Designing a minibinder against a MarR family protein

The starting design is a 70-residue minibinder with three helices, modeled on a largely helical MarR family protein from Eubacteriales.

Target: MSAKDRTDELFGVLHYLKRARDLIPEIPGVPQGEFMMMHKIHCCLQEGECRGEQPGVKVSKLSARLGMSMPAVSQMLKSLQKKGLVTRTAATDDRRVVYVALTPAGEKIFSDAINRFLERVNAVAELFGEEKIQQITVLLEDLGRAMERVRKDQPEKF

Starting design: PSFSRQQFSFMADVLLEAAKSGDPRVRTLLLVFLRLIFLAFIEEEEDEEEEEEILEEFEKYYEEISKLSQ

Co-folded model of the target and the binder:
Amino acid sequence: MSAKDRTDELFGVLHYLKRARDLIPEIPGVPQGEFMMMHKIHCCLQEGECRGEQPGVKVSKLSARLGMSMPAVSQMLKSLQKKGLVTRTAATDDRRVVYVALTPAGEKIFSDAINRFLERVNAVAELFGEEKIQQITVLLEDLGRAMERVRKDQPEKF
Amino acid sequence: PSFSRQQFSFMADVLLEAAKSGDPRVRTLLLVFLRLIFLAFIEEEEDEEEEEEILEEFEKYYEEISKLSQ
């Protein structure tokens, strides 16, 4: 097997592994960007970063944390609201300030998605086994170092 | 932040959330997933500054999930 053939085979494997996004939880009918929004709302409400924001998270805070424009965030939140997954509440003292929270349905669907992902991960862990998980951890670390060394020597992307 | 960095950050956040809820054995596999995703995203990113940011985020998430496993 030539060096070129080994390189092509390796990148074929890496491309296949990039499809590992299929392992990340999905909510049917909720595009990934909307799921990302729900996750950020969930995190902000649980981590205490929103103390004093008991009814929700400011849309401006979500815009800043996601690196998205206010109109883009608002459009995504409208879609989630139509699906019954979030609530939007204008501040009483400034109508331009809007708070967002997950509805009970939104929280349940998000929690169920995480739990389904965990169930899948547990099943993979049992089938693959702890020994192989430890072995692949070391191999991926080695692969990562090798890839970085090649990138520095050959800045053109694979 | 680039689209790739935003996607990496989202996926890493989901892995961290799952790690907080799962048992320790699952956390090790979640670290494997984190590295797989990191390798995939770092290979797609052309901007050296964004590559460095993705690397810094990866190291932060890796440490945070690892601390849960103790």

Binder helix 1 lies against target F35, M36, H39 and F117. Helix 2 follows a mostly nonpolar surface from target V121 to M147, and helix 3 forms a salt bridge with target R151. All structures and binding effects here are computed, and none has been tested experimentally.

Mutations are always in the binder. Each variant is compared with the parent, the best design so far, and its mutations are kept only if it becomes the new parent.

1. Q7 hydrogen-bonds to target Q32, while G22 and R25 graze target L118 and E130, respectively. What do Q7E, G22Q and R25T do?

Prediction: They boost binding, giving a new parent. E7 forms a salt bridge with target R21, loop residue Q22 hydrogen-bonds to target N122, and T25 rests on target E130. The new polar pairings may outweigh a few lost packing contacts.

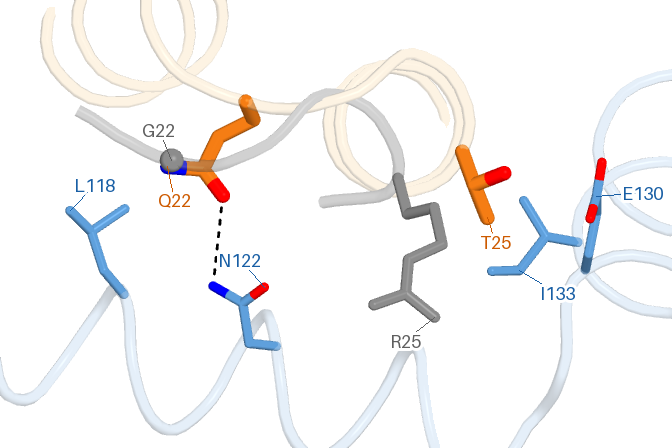
R25T and G22Q near target L118, N122 and E130, with old side chains gray, new ones orange and target residues blue. In every panel, a dashed line is a polar contact in that particular model; some don't hold up in repeat predictions, and the text doesn't count them.

2. E17 hydrogen-bonds to target H42, L30 packs against target V121, and L55 skims target E148. How do E17S, L30F and L55Y fare?

Prediction: Binding is sharply diminished. S17 and Y55 make no lasting contact, while F30 reaches target L118 as well as V121. The lost hydrogen bond or an awkwardly bulky ring could be responsible.

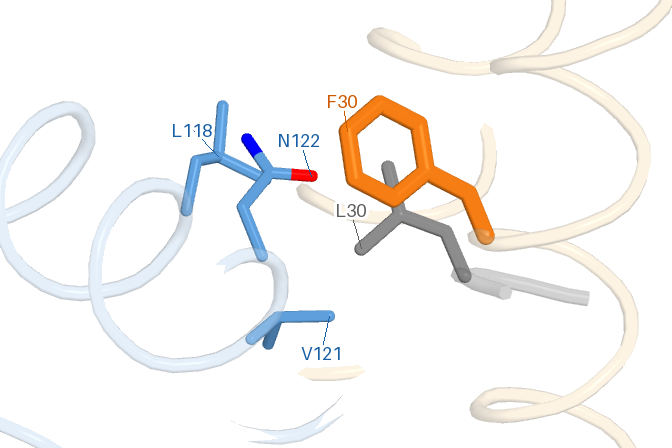
L30F beside target L118, V121 and N122.

3. F10 sits against target Q32, F35, M36 and H39, L30 meets target V121, and E52 has no stable partner. What follows from F10Q, L30R and E52L?

Prediction: These greatly diminish binding, and the model cannot place the binder reliably. Burying polar groups where two hydrophobic side chains sat is the likely cost.

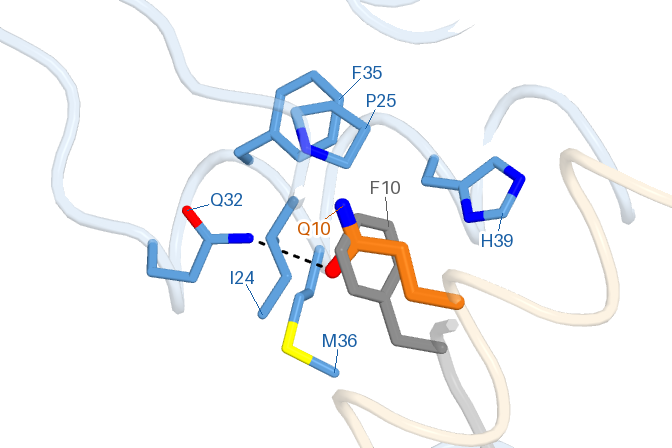
F10Q among target Q32, F35, M36 and H39.

4. E7 pairs with target R21, T28 lies on target I133 and T137, and E52 is free. Do E7D, T28N and E52M matter?

Prediction: Binding is essentially unchanged. The shorter D7 loses the salt bridge, N28 loosens its contacts, and M52 brushes target R151. Neither the bridge nor the threonine packing seems essential.

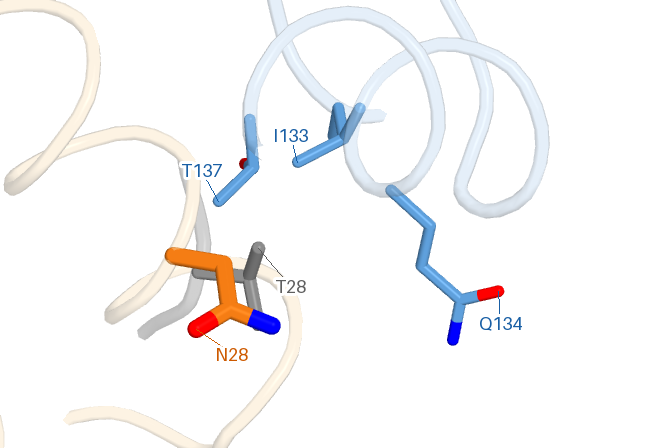
T28N near target I133, Q134 and T137.

5. A18 grazes target L118, V32 packs against target I136, T137 and L140, and I37 lacks a steady contact. What about A18L, V32I and I37M?

Prediction: The trio diminishes binding. L18 engages target F117 and L118, I32 shifts to target I133 and I136, and M37 skims target I24. Q22 loses its hydrogen bond and F10 leaves target H39, suggesting that the added bulk unsettles the fit.

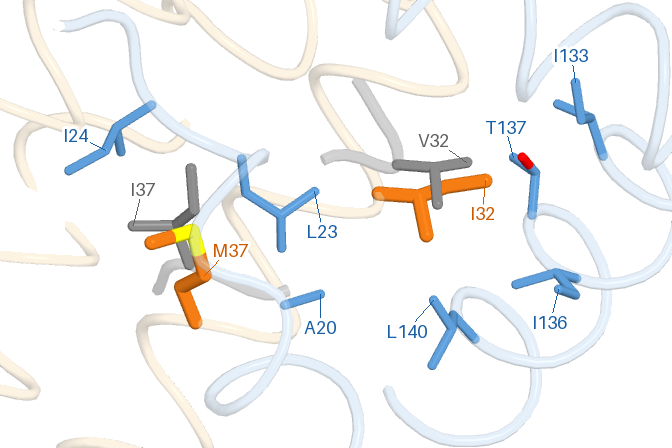
V32I and I37M with target I24, I133, I136 and L140.

6. M11 contacts target I24, T28 contacts target I133 and T137, and L55 lies just within reach of target E148. What is the effect of M11L, T28K and L55E?

Prediction: Little changes in binding. L11 preserves the nonpolar contact, and K28 lightly touches target I133, Q134 and T137. E55 brings a like charge near target E148, apparently at little cost.

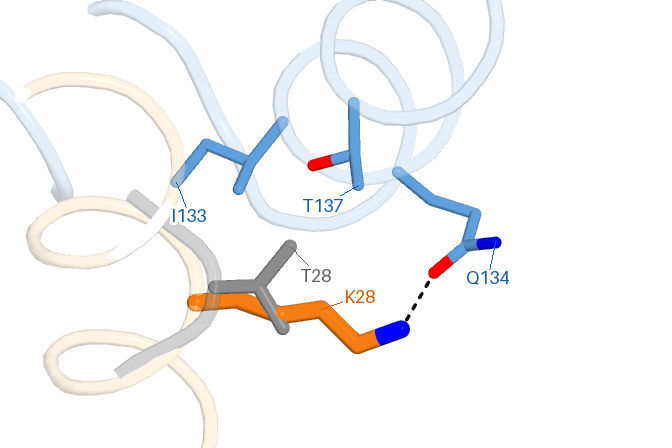
T28K beside target I133, Q134 and T137.

7. In helix 2, T25, L30 and L36 pack against target E130, V121 and L17, respectively. How does the parent respond to T25N, L30Q and L36E?

Prediction: Binding diminishes drastically, with no dependable docked arrangement. An amide and a carboxylate probably cannot replace leucines against hydrocarbon side chains, which offer nothing in exchange for lost water.

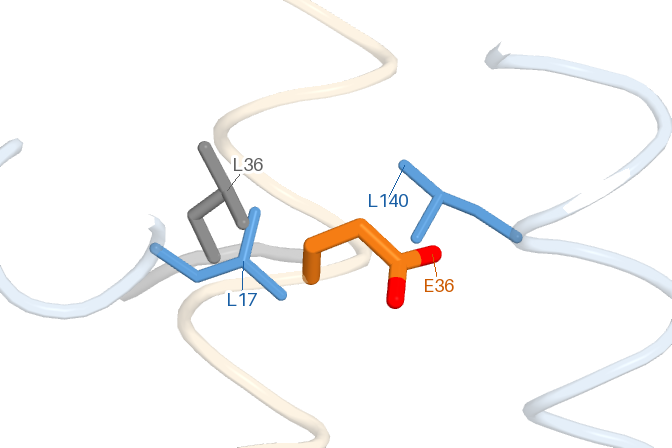
L36E near target L17 and L140.

8. F10 covers target Q32, F35, M36 and H39, D13 pairs with target K40, and L39 grazes target L140 and M147. What do F10L, D13E and L39K bring?

Prediction: They severely diminish binding. L10 contacts target M36 and L66, E13 keeps the salt bridge, and K39 only brushes target L14. A charge introduced beside a nonpolar patch is one plausible cause.

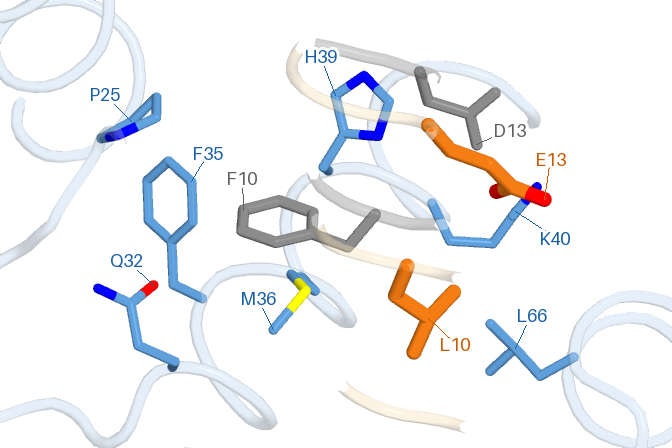
F10L and D13E with target F35, M36, K40 and L66.

9. M11 rests on target I24, R35 rests on target L140, and E44 forms a salt bridge with target K18. How do M11Q, R35M and E44M compare?

Prediction: This variant diminishes binding. Q11 and M35 keep the old partners, but M44 merely skims target R21. The missing salt bridge, or a polar group against target I24, may explain the decline.

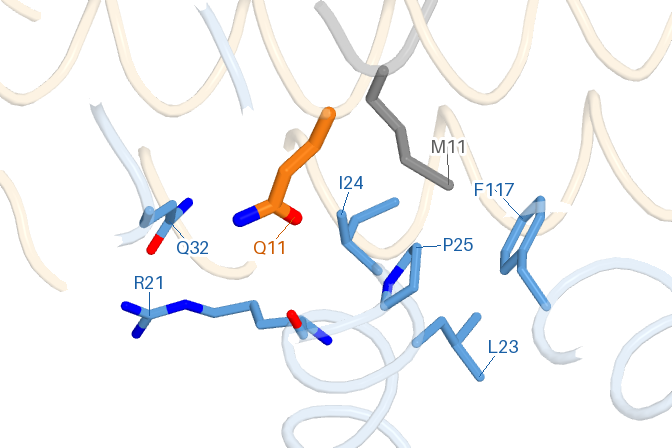
M11Q near target R21, I24 and P25.

10. S2 makes a backbone hydrogen bond with target R21, E17 hydrogen-bonds to target H42, and E52 is unengaged. What happens with S2K, E17L and E52Y?

Prediction: Binding holds about level. K2 grazes target R21 and Y52 finds no partner. L17 packs against target F110 and I114, perhaps offsetting the lost hydrogen bonds.

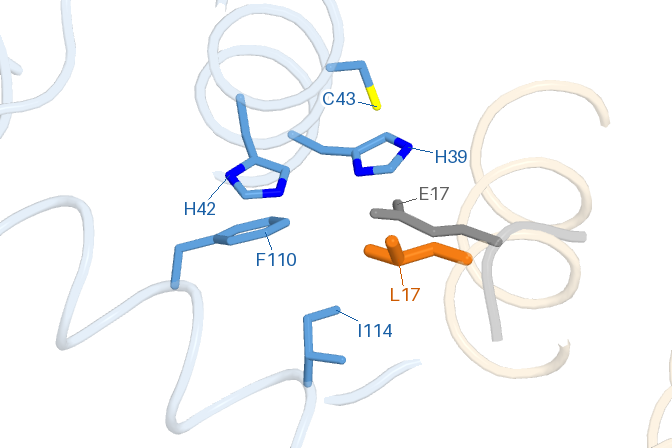
E17L with target H42, F110 and I114.

11. Along helix 1, F10 contacts target Q32, F35, M36 and H39, M11 meets target I24, and E17 bonds to target H42. What comes of F10M, M11Y and E17K?

Prediction: Together they boost binding, and all enter the parent. M10 settles on target M36 and L66, Y11 spans target I24 and M36, and K17 lies along target H39, which D13 now hydrogen-bonds. Since L10 reached the same partners in variant 8, M10's contacts alone are no guarantee. The flexible methionine and neighboring ring may work as a pair.

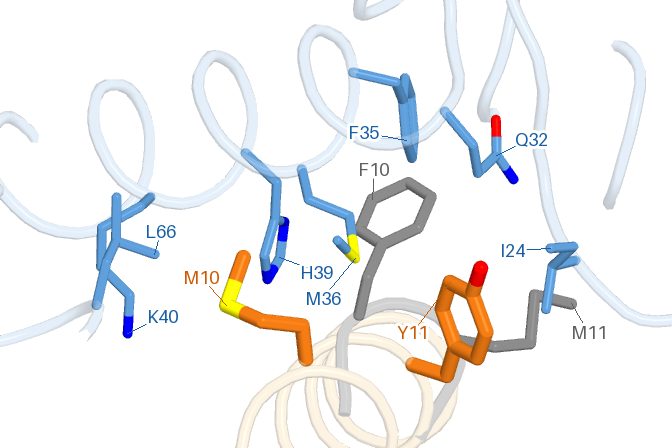
F10M and M11Y beside target I24, M36 and L66.

12. K17 packs against target H39, T28 against target I133, and L39 against target M147. Where do K17Y, T28K and L39W lead?

Prediction: Binding gets a boost, and this becomes the parent. Y17 contacts target H39, H42, F110 and I114, also hydrogen-bonding to H42. W39 covers target L140, L143 and M147, and K28 hydrogen-bonds to target Q134. T28K also appeared in neutral variant 6, so the broad aromatic surfaces seem the likelier contributors.

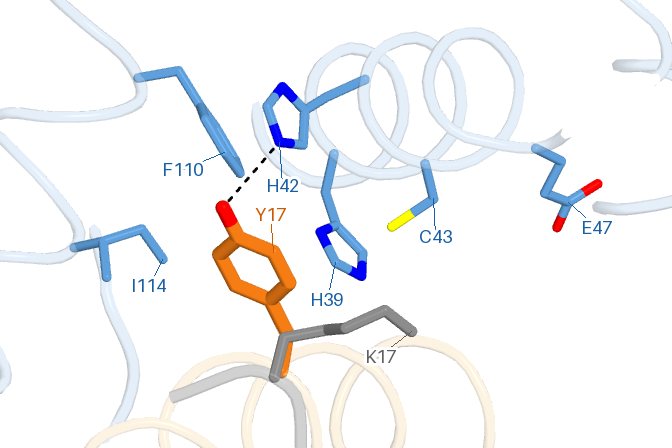
K17Y among target H39, H42, F110 and I114.

13. F33 touches target L23, F117 and V121, W39 touches target L140, L143 and M147, and F41 has no steady contact. What results from F33I, W39L and F41M?

Prediction: Binding is diminished. I33 retains only target L23, L39 retains only target M147, and M41 stays unengaged. The smaller side chains probably leave hydrophobic surface uncovered.

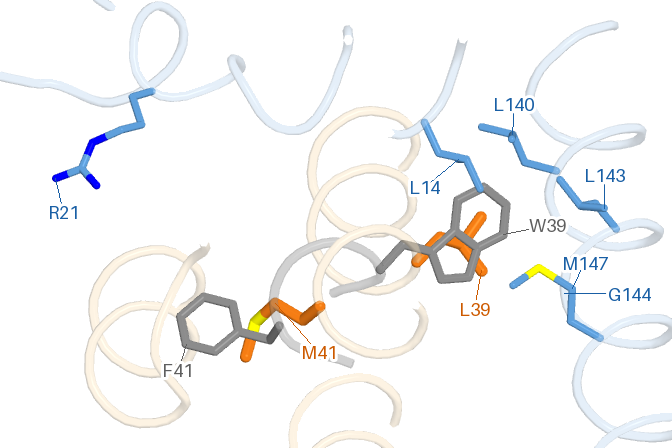
W39L and F41M with target L140, L143 and M147.

14. V14 meets target P25, F35, M36 and H39, Y17 spans target H39, H42, F110 and I114, and E45 is free. Do V14I, Y17K and E45V shift anything?

Prediction: Binding stays roughly the same. K17 only grazes target C43, V45 remains free, and D13 loses its salt bridge. I14 trades target M36 for I114, possibly compensating for the ring, so tyrosine is not indispensable.

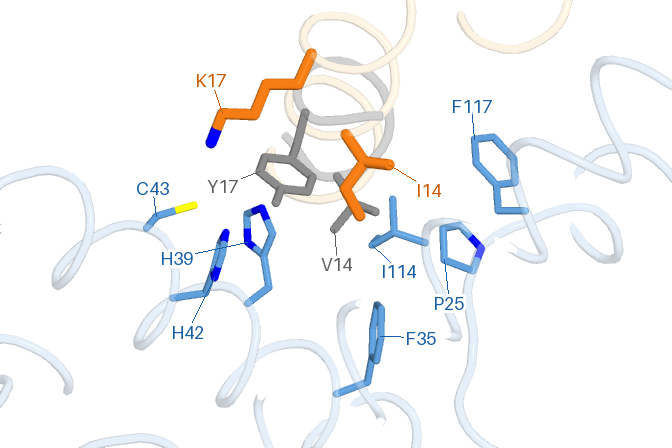
V14I and Y17K near target F35, H39, C43 and I114.

15. E7 now lacks a partner, Y17 bonds to target H42 and packs around it, and R35 lies on target L140 and E141. What do E7Q, Y17E and R35I do?

Prediction: The combination diminishes binding. Q7 is also unpaired, E17 contacts only target C43, and I35 keeps only target L140. Losing the ring without added bulk at position 14 may matter, as may removing a positive charge near target E141.

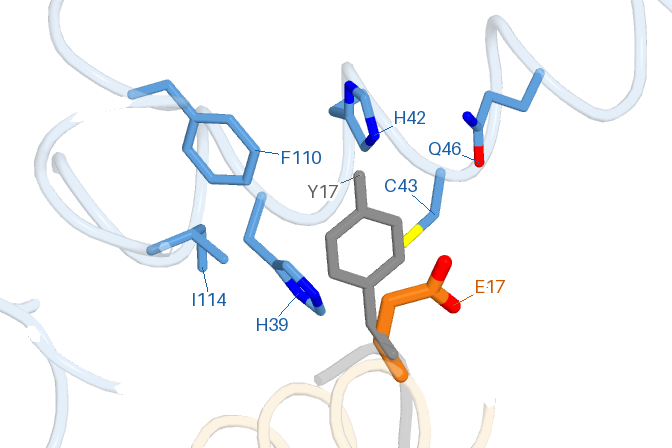
Y17E beside target H39, H42 and C43.

16. D13 hydrogen-bonds to target H39 and pairs with target K40, L30 packs against target F117 and V121, and F41 is unengaged. How do D13N, L30W and F41E turn out?

Prediction: They diminish binding steeply, leaving no trustworthy model of the complex. Tryptophan may be too large here, and asparagine cannot form a salt bridge. Every L30 replacement accompanies a large decline, though none is tested alone.

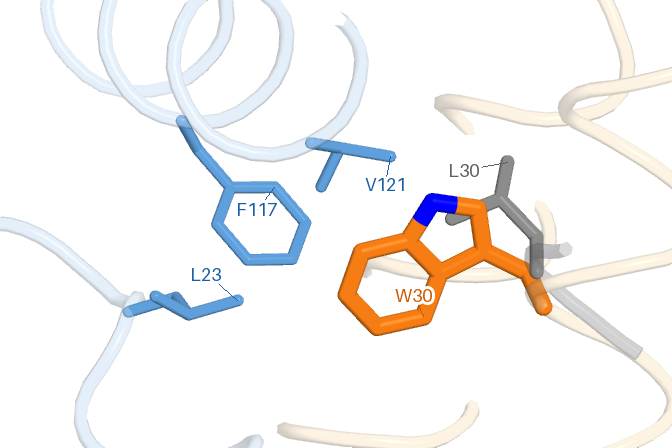
L30W with target L23, F117 and V121.

17. Q6 touches target G67. Q22 contacts target L118 and hydrogen-bonds to target N122, while E52 pairs with target R151 near the like-charged target E148. What follows from Q6R, Q22K and E52S?

Prediction: On balance, binding diminishes. R6 hydrogen-bonds to the backbone of target L66 and G67, but K22 keeps only its packing and S52 loses contact. The two broken polar links may outweigh the gain.

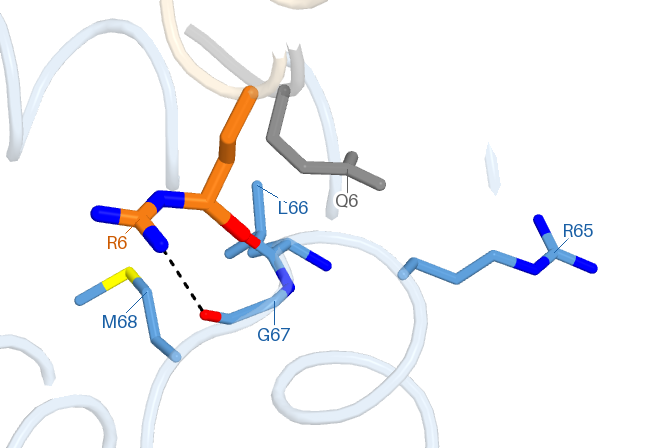
Q6R near target L66 and G67.

18. M10 lies on target M36 and L66, F33 on target L23, F117 and V121, and W39 on target L140, L143 and M147. How do M10F, F33I and W39L fare?

Prediction: This set diminishes binding. F10 contacts target F35, M36 and H39, I33 loses target F117, and L39 has no steady partner. Variant 13 shares F33I and W39L, which points to that pair without separating them.

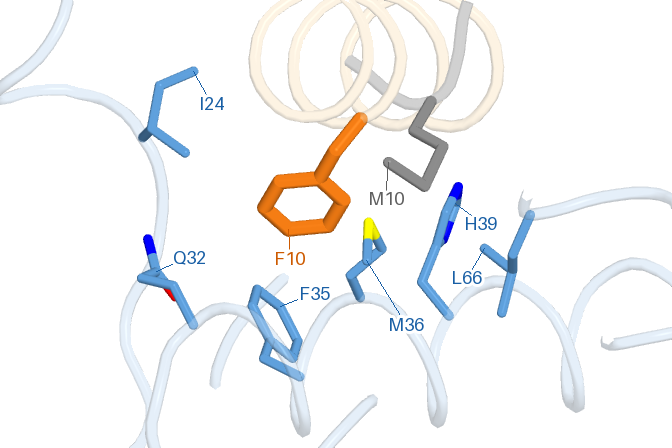
M10F among target F35, M36, H39 and L66.

The best design is variant 12, predicted to bind far better than the start, with a confidently modeled interface. It carries Q7E, F10M, M11Y, E17Y, G22Q, R25T, T28K and L39W.

Final design: PSFSRQEFSMYADVLLYAAKSQDPTVRKLLLVFLRLIFWAFIEEEEDEEEEEEILEEFEKYYEEISKLSQ

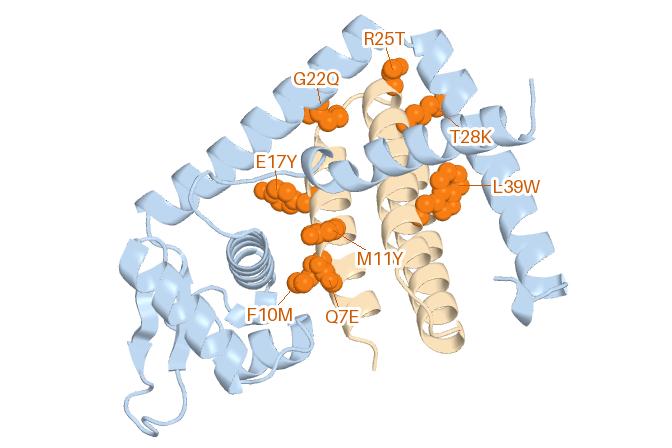
The final complex, with the target pale blue, the binder pale orange and side chains that differ from the start as orange spheres.

The predictions favor a hydrophobic helix 2: L29 and L30 against target V121, F33 reaching target L23 and F117, L36 against target L17, and a broad ring at position 39 over target L140, L143 and M147. On helix 1, they favor M10 and Y11 together around target M36, a branched nonpolar residue at 14, and tyrosine at 17, although lysine there is tolerated alongside I14.

Favored polar contacts join D13 to target H39 and K40, and Q22 to target N122. R35 near target E141 also seems worth keeping, while positions 7 and 28 appear more forgiving. Because mutations always come in groups, these preferences are inferences. The models argue against polar or aromatic residues at 30, charges at 36 or 39, glutamine at 10, and shrinking 33 and 39 together.